Student: The target is a helix-turn-helix domain-containing protein from Mycobacteriaceae: MVTYERVWDALTTTPAEADELHARSQLLHALTSLVHTRGWSVEEAARHLHLTAVRTELLIAGDINAFSLDELRALDDLTRTPGG

The starting binder is a nanobody: QVQLVESGGGSVQAGGSLRLSCAASGNISRIILMGWFRQGPGKEREGVASIIVSTGKTYYTDSVKGRFTISQDNAKNTIYLQMNSLKPEDTAMYFCAGLGVYIYPSPGPPLEVYWGRGTQVTVSS

The predicted pose of the binder on its target:
């Protein structure tokens, strides 16, 4: 089985860049899955994630290029806190 | 759904130039990395060049460095491959590819590869 990782391995300049791309993708996938699972509206997601409505719509649409790794980690941390 | 459509292929003499285009449409905000692959006669598909959408950082396989240039026009959702100093060994079907985030529940990994149909480049000696 040839995975997407083998296809792109030769086109990633460093392991650190590959790790960053995977981390951002994993975090965004998890966040959008959470919003779907919780049944949140845009307004509800915005409140829980401390985002504007516009930024929340970008997140839900999977606009990976609007969010840095640090931003995605911060959002993920909000979903892990007991008060969150 | 992401659709990728290549154009610009054709036949050229060795030493010539061609410019490939790949127009992306559909749910393209999910695309994190785009690139070009090629498959020559009797060969496996190999990576040629890639560009990270958010930063514009590029990568090239060694055999094309200095001859090929990948670029993007985000306003047109299009990437390009400028191919200069073409050699007969560059003859191949060239494919546009995109690596995108899969944002709904998925049994597989959170990344998907999207492929275009390909455009033929033939370099005669």
């Amino acid at each position: 089985m040839v995975t997407y990782e083998r296809v792109w391995d030769a086109l990633t300049t460093t392991p650190a860049e590959a790790d960053e791309l995977h981390a951002r993708s994993q975090l965004l996938h998890a966040l959008t899955s959470l919003v779907h699972t919780r049944g949140w509206s845009v307004e509800e997601a915005a409140r829980h994630l401390h985002l504007t409505a516009v930024r929340t719509e970008l997140l839900i649409a999977g606009d990976i290029n609007a969010f840095s790794l640090d931003e995605l980690r911060a959002l993920d941390d909000l979903t892990r806190t007991p008060g969150g | 759904q992401v659709q990728l459509v290549e154009s610009g292929g054709g036949s050229v003499q060795a030493g010539g130039s061609l410019r490939l285009s790949c127009a992306a449409s559909g749910n393209i905000s999910r695309i994190i990395l785009m690139g070009w692959f090629r498959q020559g006669p009797g060969k496996e598909r190999e990576g040629v060049a890639s560009i990270i959408v958010s930063t514009g950082k590029t990568y090239y396989t060694d055999s094309v460095k200095g001859r090929f240039t990948i670029s993007q026009d985000n306003a047109k959702n299009t990437i390009y491959l400028q191919m200069n100093s073409l050699k007969p060994e560059d003859t191949a079907m060239y494919f546009c590819a995109g690596l995108g985030v899969y944002i709904y529940p998925s049994p597989g990994p959170p990344l998907e590869v999207y492929w275009g149909r390909g455009t033929q480049v033939t370099v005669s000696s």

Where do they meet?

Tutor: On a mostly helical surface. Numbering each chain sequentially, without an antibody scheme, CDR1 meets target L21 and G62 to N65, CDR2 reaches target L11 and E17, and CDR3 covers target Y4, W8 and the helix around H29. All structures and outcomes here come from computation rather than measurement. Residues are the binder's unless marked as the target's.

Student: What does L99G+Y104D do? L99 rests against target W8, while Y104 grazes target H29 and S33.

Tutor: The score is essentially unchanged, so the starting design stays. G99 loses steady contact and D104 remains peripheral, suggesting neither original side chain is essential.

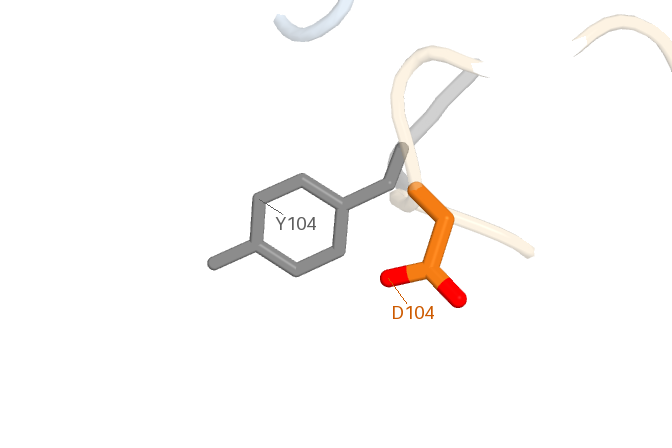
Y104D is shown with the old side chain gray and the new one orange; target residues, blue in close-ups, are too distant to appear. The close-ups each come from a single predicted structure, whose polar contacts are dashed; the text counts only contacts that most of the models share.

Student: And L33V+V101I? L33 touches target W8, and V101 meets target S25, L28 and I64.

Tutor: The modelled interaction holds level. V33 shifts to target L11, and I101 trades target I64 for G62. These conservative substitutions seem to exchange comparable contacts.

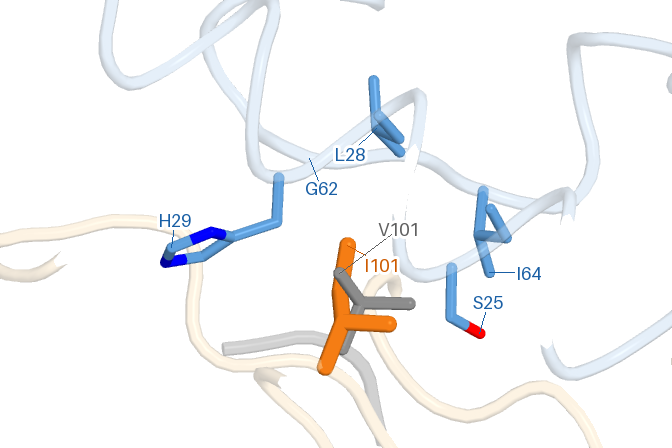
V101I appears with target S25, L28, H29, G62 and I64.

Student: What about L99R+Y102V? L99 lies on target W8, and Y102's backbone hydrogen-bonds to target H29.

Tutor: It roughly ties with the start. R99 keeps that packing and adds a salt bridge to target E5, while V102 preserves the backbone bond. Hydrogen bonds lost to target A10 and L11 may offset the gain.

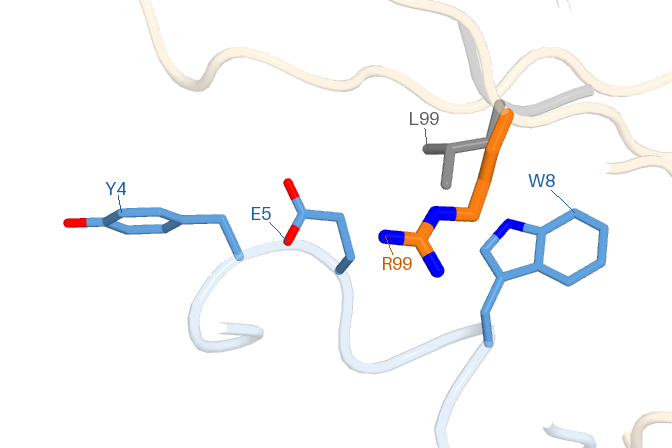
L99R is drawn beside target Y4, E5 and W8.

Student: How does S29Q fare? The serine touches target D63 and shares a backbone hydrogen bond with target I64.

Tutor: It is predicted to stabilize the complex and becomes the best design so far. Q29 still touches target D63 and hydrogen-bonds to the backbone of target A61, probably thanks to its longer reach.

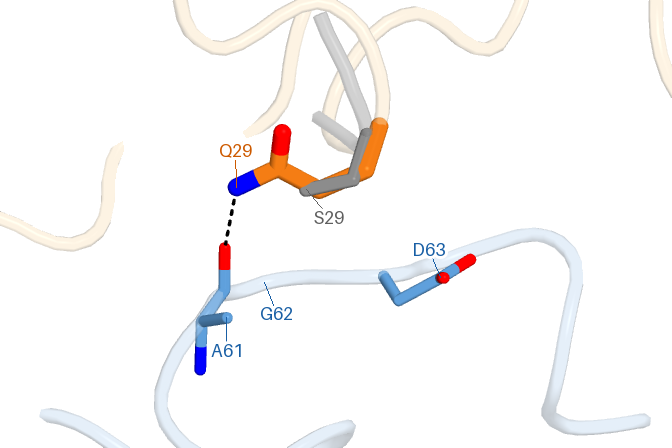
S29Q is shown with target A61, G62 and D63.

Student: Building on that, what of Y104N+L111N? Y104 brushes target H36, and L111 contacts target Y4 and S25.

Tutor: The modelled interaction gets stronger, and both substitutions carry forward. N104 has no lasting contact, whereas N111 hydrogen-bonds to target Y4 and S25. An amide plausibly suits those hydroxyl-bearing residues, though neither substitution is tested alone.

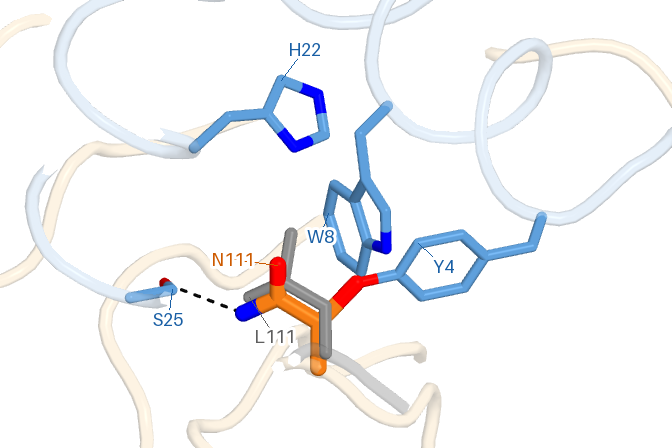
L111N appears among target Y4, W8, H22 and S25.

Student: What happens with G98L+E112Y? G98 lightly touches target W8, as E112 does target Y4.

Tutor: This candidate is far inferior by the score. No reliable pose emerges, so contacts cannot explain it; leucine might overcrowd the glycine's space.

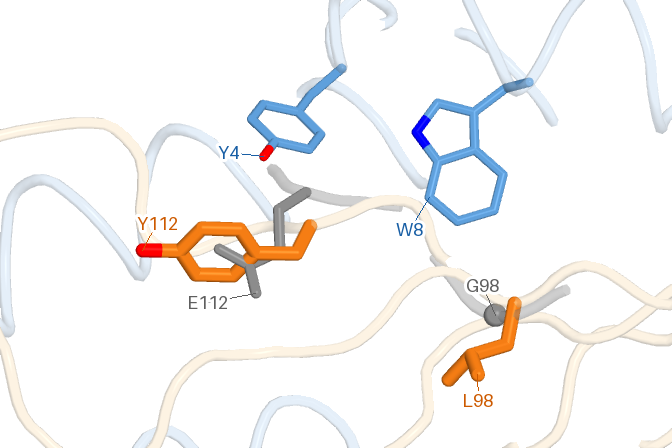
G98L+E112Y is drawn with target Y4 and W8.

Student: And I32F+N111G? I32 sits against target L21, R24 and I64, while N111 bonds to target Y4 and S25.

Tutor: It is expected to be a much weaker binder. F32 reaches target Y4 and S25 but leaves target R24, and G111 loses both hydrogen bonds. That loss, the ring's bulk, or both could be responsible.

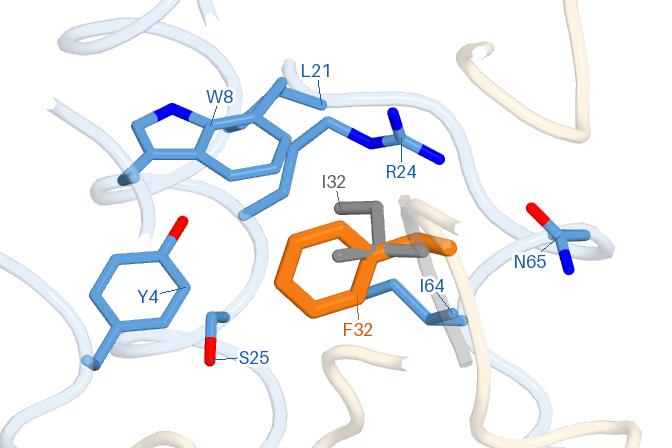
I32F is shown amid target Y4, L21, R24, S25 and I64.

Student: K57 forms a salt bridge with target E17. What does K57R do?

Tutor: The score hardly moves, so lysine stays. Arginine makes the same bridge, suggesting either positive side chain serves.

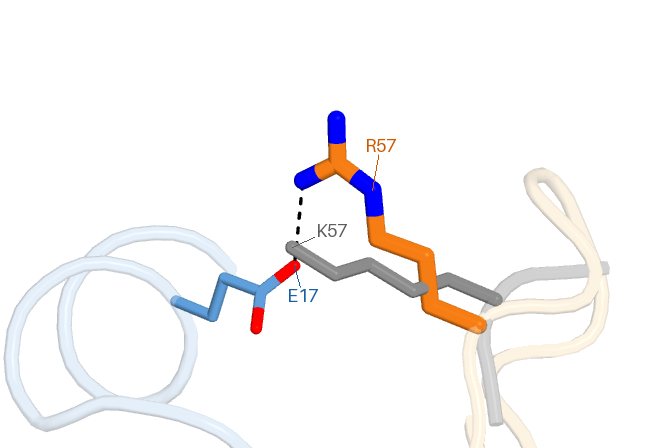
K57R appears beside target E17.

Student: How about L33F+S50D? L33 contacts target W8, while S50 touches target L11 and hydrogen-bonds to its backbone.

Tutor: The pair is predicted to destabilize the complex greatly. Without a dependable pose, crowding by phenylalanine or burial of aspartate's charge remains a guess.

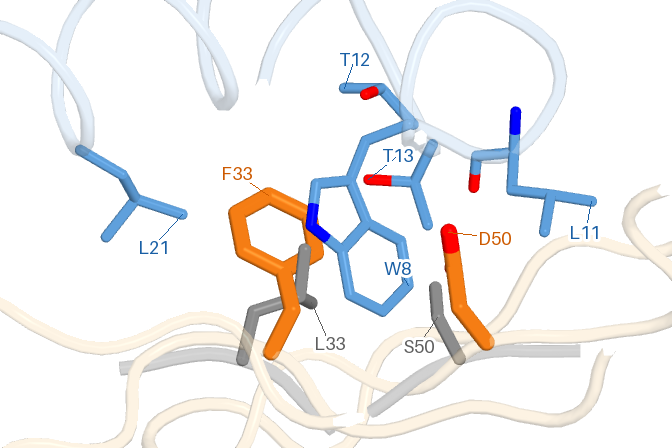
L33F+S50D is drawn with target W8, L11, T12, T13 and L21.

Student: And I32D+P110H? I32 meets target L21, R24 and I64, and P110 lies against target Q26 and H29.

Tutor: The modelled interaction gets much weaker. H110 adds a backbone hydrogen bond to target S25, but D32 puts a charge against hydrophobic target L21 and I64. That may be costly, as may losing proline's rigidity.

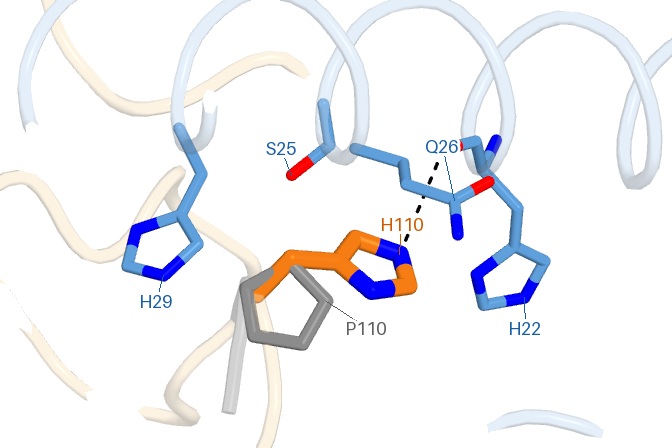
P110H is shown with target H22, S25, Q26 and H29.

Student: L99 and V113 both touch target Y4 and W8. What comes of L99Y+V113T?

Tutor: A weaker binder is expected. Y99 hydrogen-bonds to target H22 and T113 to target W8, but both leave target Y4. The new bonds may not repay packing lost here and elsewhere.

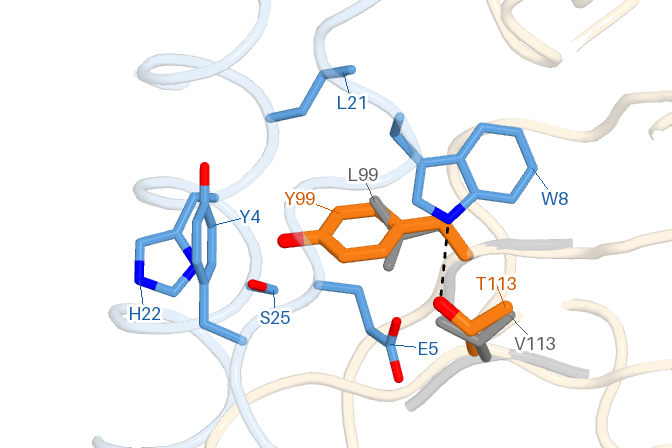
L99Y+V113T appears with target Y4, E5, W8, L21 and H22.

Student: What about S50D+Y102F? S50 bonds to target L11's backbone, and Y102 both touches and bonds to target H29.

Tutor: By the score, it is inferior. D50 bonds to target T12's backbone instead, and F102 keeps only its backbone bond. Both candidates containing D50 lose ground, which casts suspicion on the charge without isolating it.

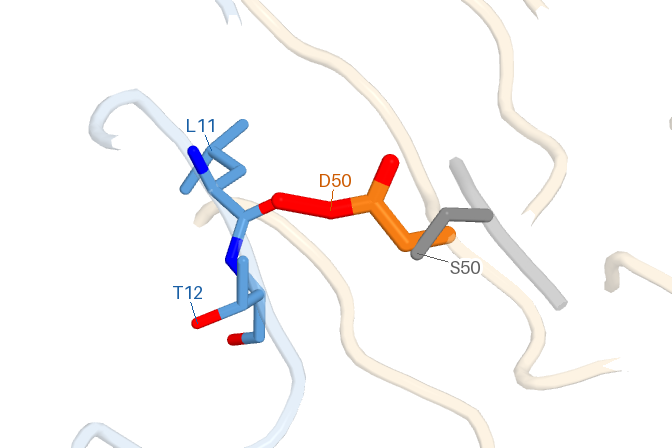
S50D is drawn beside target L11 and T12.

Student: And S54Y+P110E? S54 touches target N65, and P110 contacts target Q26 and H29.

Tutor: The prediction is a greatly destabilized complex. Y54 gains hydrogen bonds to target E20 and R24, and E110 keeps proline's partners, but G108's backbone bond to target H29 disappears. Proline may help shape this loop, although tyrosine could also be at fault.

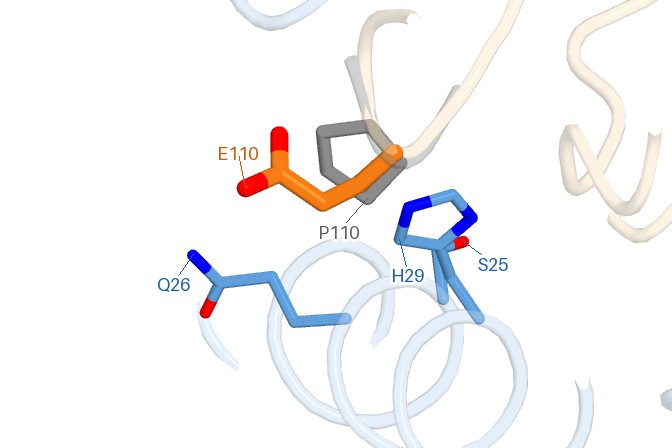
P110E is shown with target S25, Q26 and H29.

Student: P107 has no persistent target contact. How does P107S do?

Tutor: The modelled interaction weakens. Serine makes no steady contact either, so contacts offer little explanation; a more flexible CDR3 is one possibility.

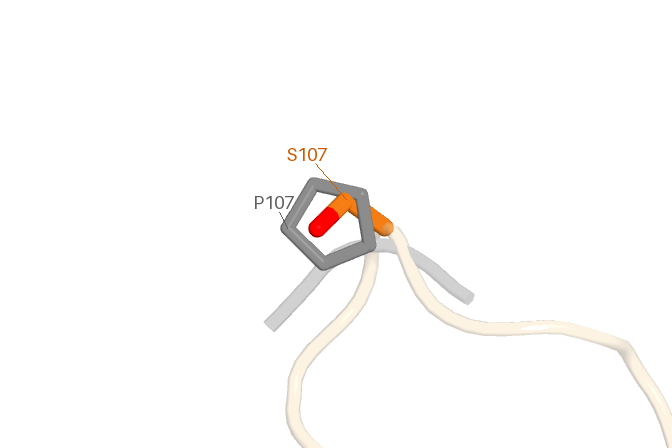
P107S appears with no target residue near enough to draw.

Student: What about G108F, where glycine's backbone bonds to target H29?

Tutor: That is expected to give a weaker binder. F108 loses the bond and finds no stable contact. Glycine probably permits a backbone shape that phenylalanine disfavors.

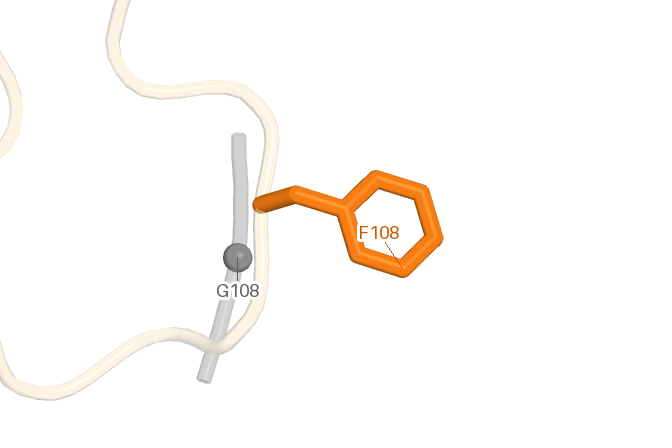
G108F is shown with no target residue in drawing range.

Student: And G35A+G98V? G35 lacks steady target contact, and G98 skims target W8.

Tutor: It scores as far inferior, with no trustworthy pose to interpret. Both candidates enlarging G98 behave this way, hinting at limited room, but each carries another substitution.

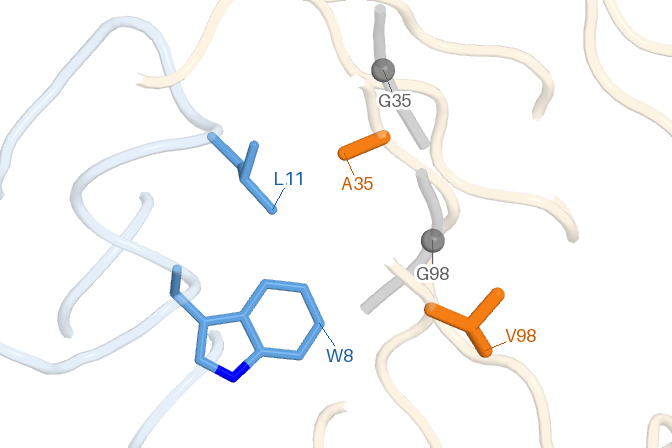
G35A+G98V is drawn with target W8 and L11.

Student: What does R30I+Y102N do? R30 rests on target G62, while Y102 touches target H29 and bonds to it through the backbone.

Tutor: This candidate is superior by the score and becomes the best design so far. Both new residues keep those contacts; elsewhere, I52 gains target L21 and W115 loses target V7. The contacts do not clearly explain the gain, and neither substitution earns sole credit.

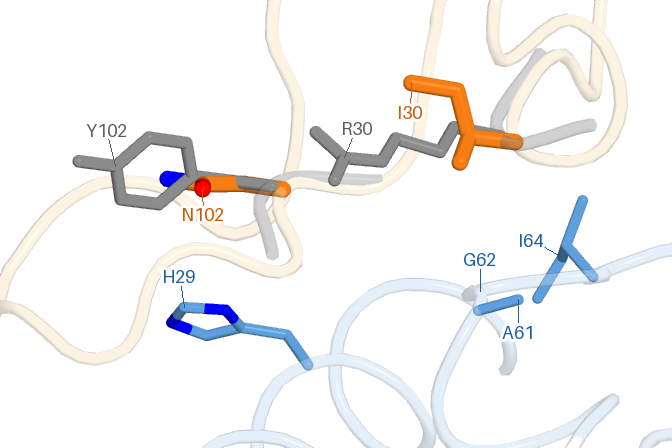
R30I+Y102N appears with target H29, A61, G62 and I64.

Student: From there, what of S54A+K57R? S54 touches target N65, and K57 pairs with target E17.

Tutor: Predicted binding is about the same, so neither is kept. A54 retains the packing and R57 the salt bridge, suggesting serine's hydroxyl is dispensable.

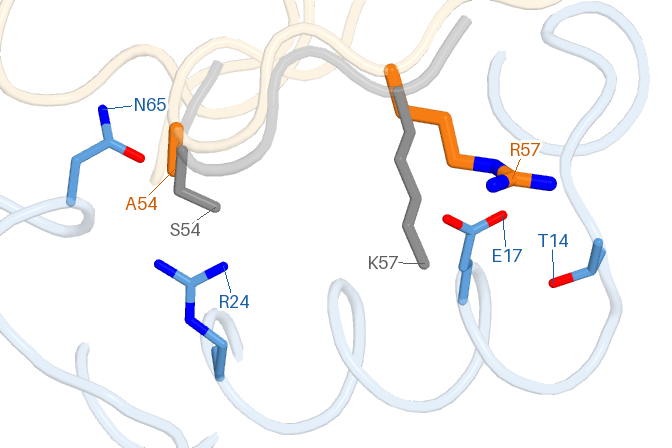
S54A+K57R is shown with target T14, E17, R24 and N65.

Student: And P109N? That proline only grazes target H29.

Tutor: The score stays level, and P109 remains. N109 has no steady contact, while S106 gains a backbone bond to target H29, so the loop apparently accommodates it.

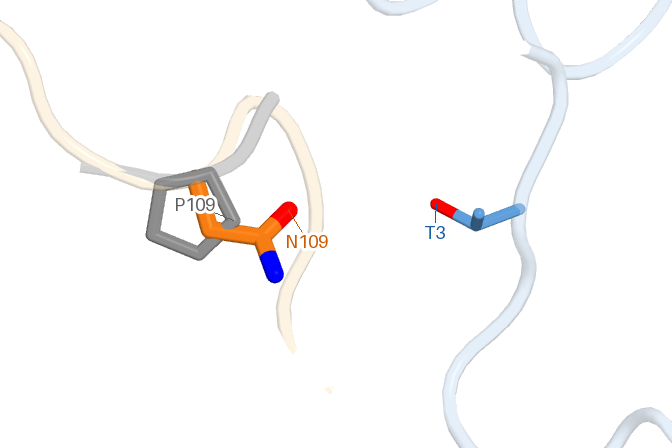
P109N is drawn beside target T3.

Student: Which design is best overall?

Tutor: The one carrying S29Q+R30I+Y102N+Y104N+L111N. It is expected to be a much stronger binder than the start, though its predicted interface is only moderately confident.

Its sequence is: QVQLVESGGGSVQAGGSLRLSCAASGNIQIIILMGWFRQGPGKEREGVASIIVSTGKTYYTDSVKGRFTISQDNAKNTIYLQMNSLKPEDTAMYFCAGLGVNINPSPGPPNEVYWGRGTQVTVSS

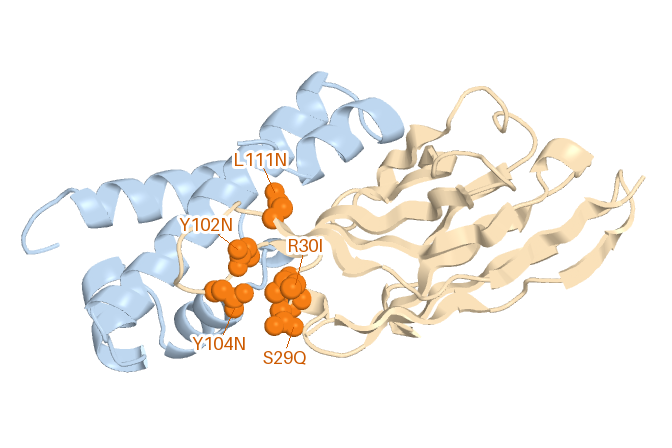
The whole complex shows the target in pale blue, the binder in pale orange and side chains differing from the start as orange spheres.

Student: So what does this target want from a binder?

Tutor: The predictions favor aliphatic side chains at I32 and V101, against target L21, L28 and I64, with aromatic F37 and Y59 over target L11. They favor amides where hydrogen bonds are within reach: Q29 to target A61 and, probably, N111 to target S25. Either lysine or arginine at 57 suits target E17. Position 102 bonds to target H29 through its backbone with every side chain tried.

They also favor keeping P107 and G108, probably for loop shape. On the less certain evidence of paired substitutions, they argue against enlarging G98, replacing P110, or putting aspartate at 32 or 50. Extra hydrogen bonds seem a poor trade when packing or loop shape suffers.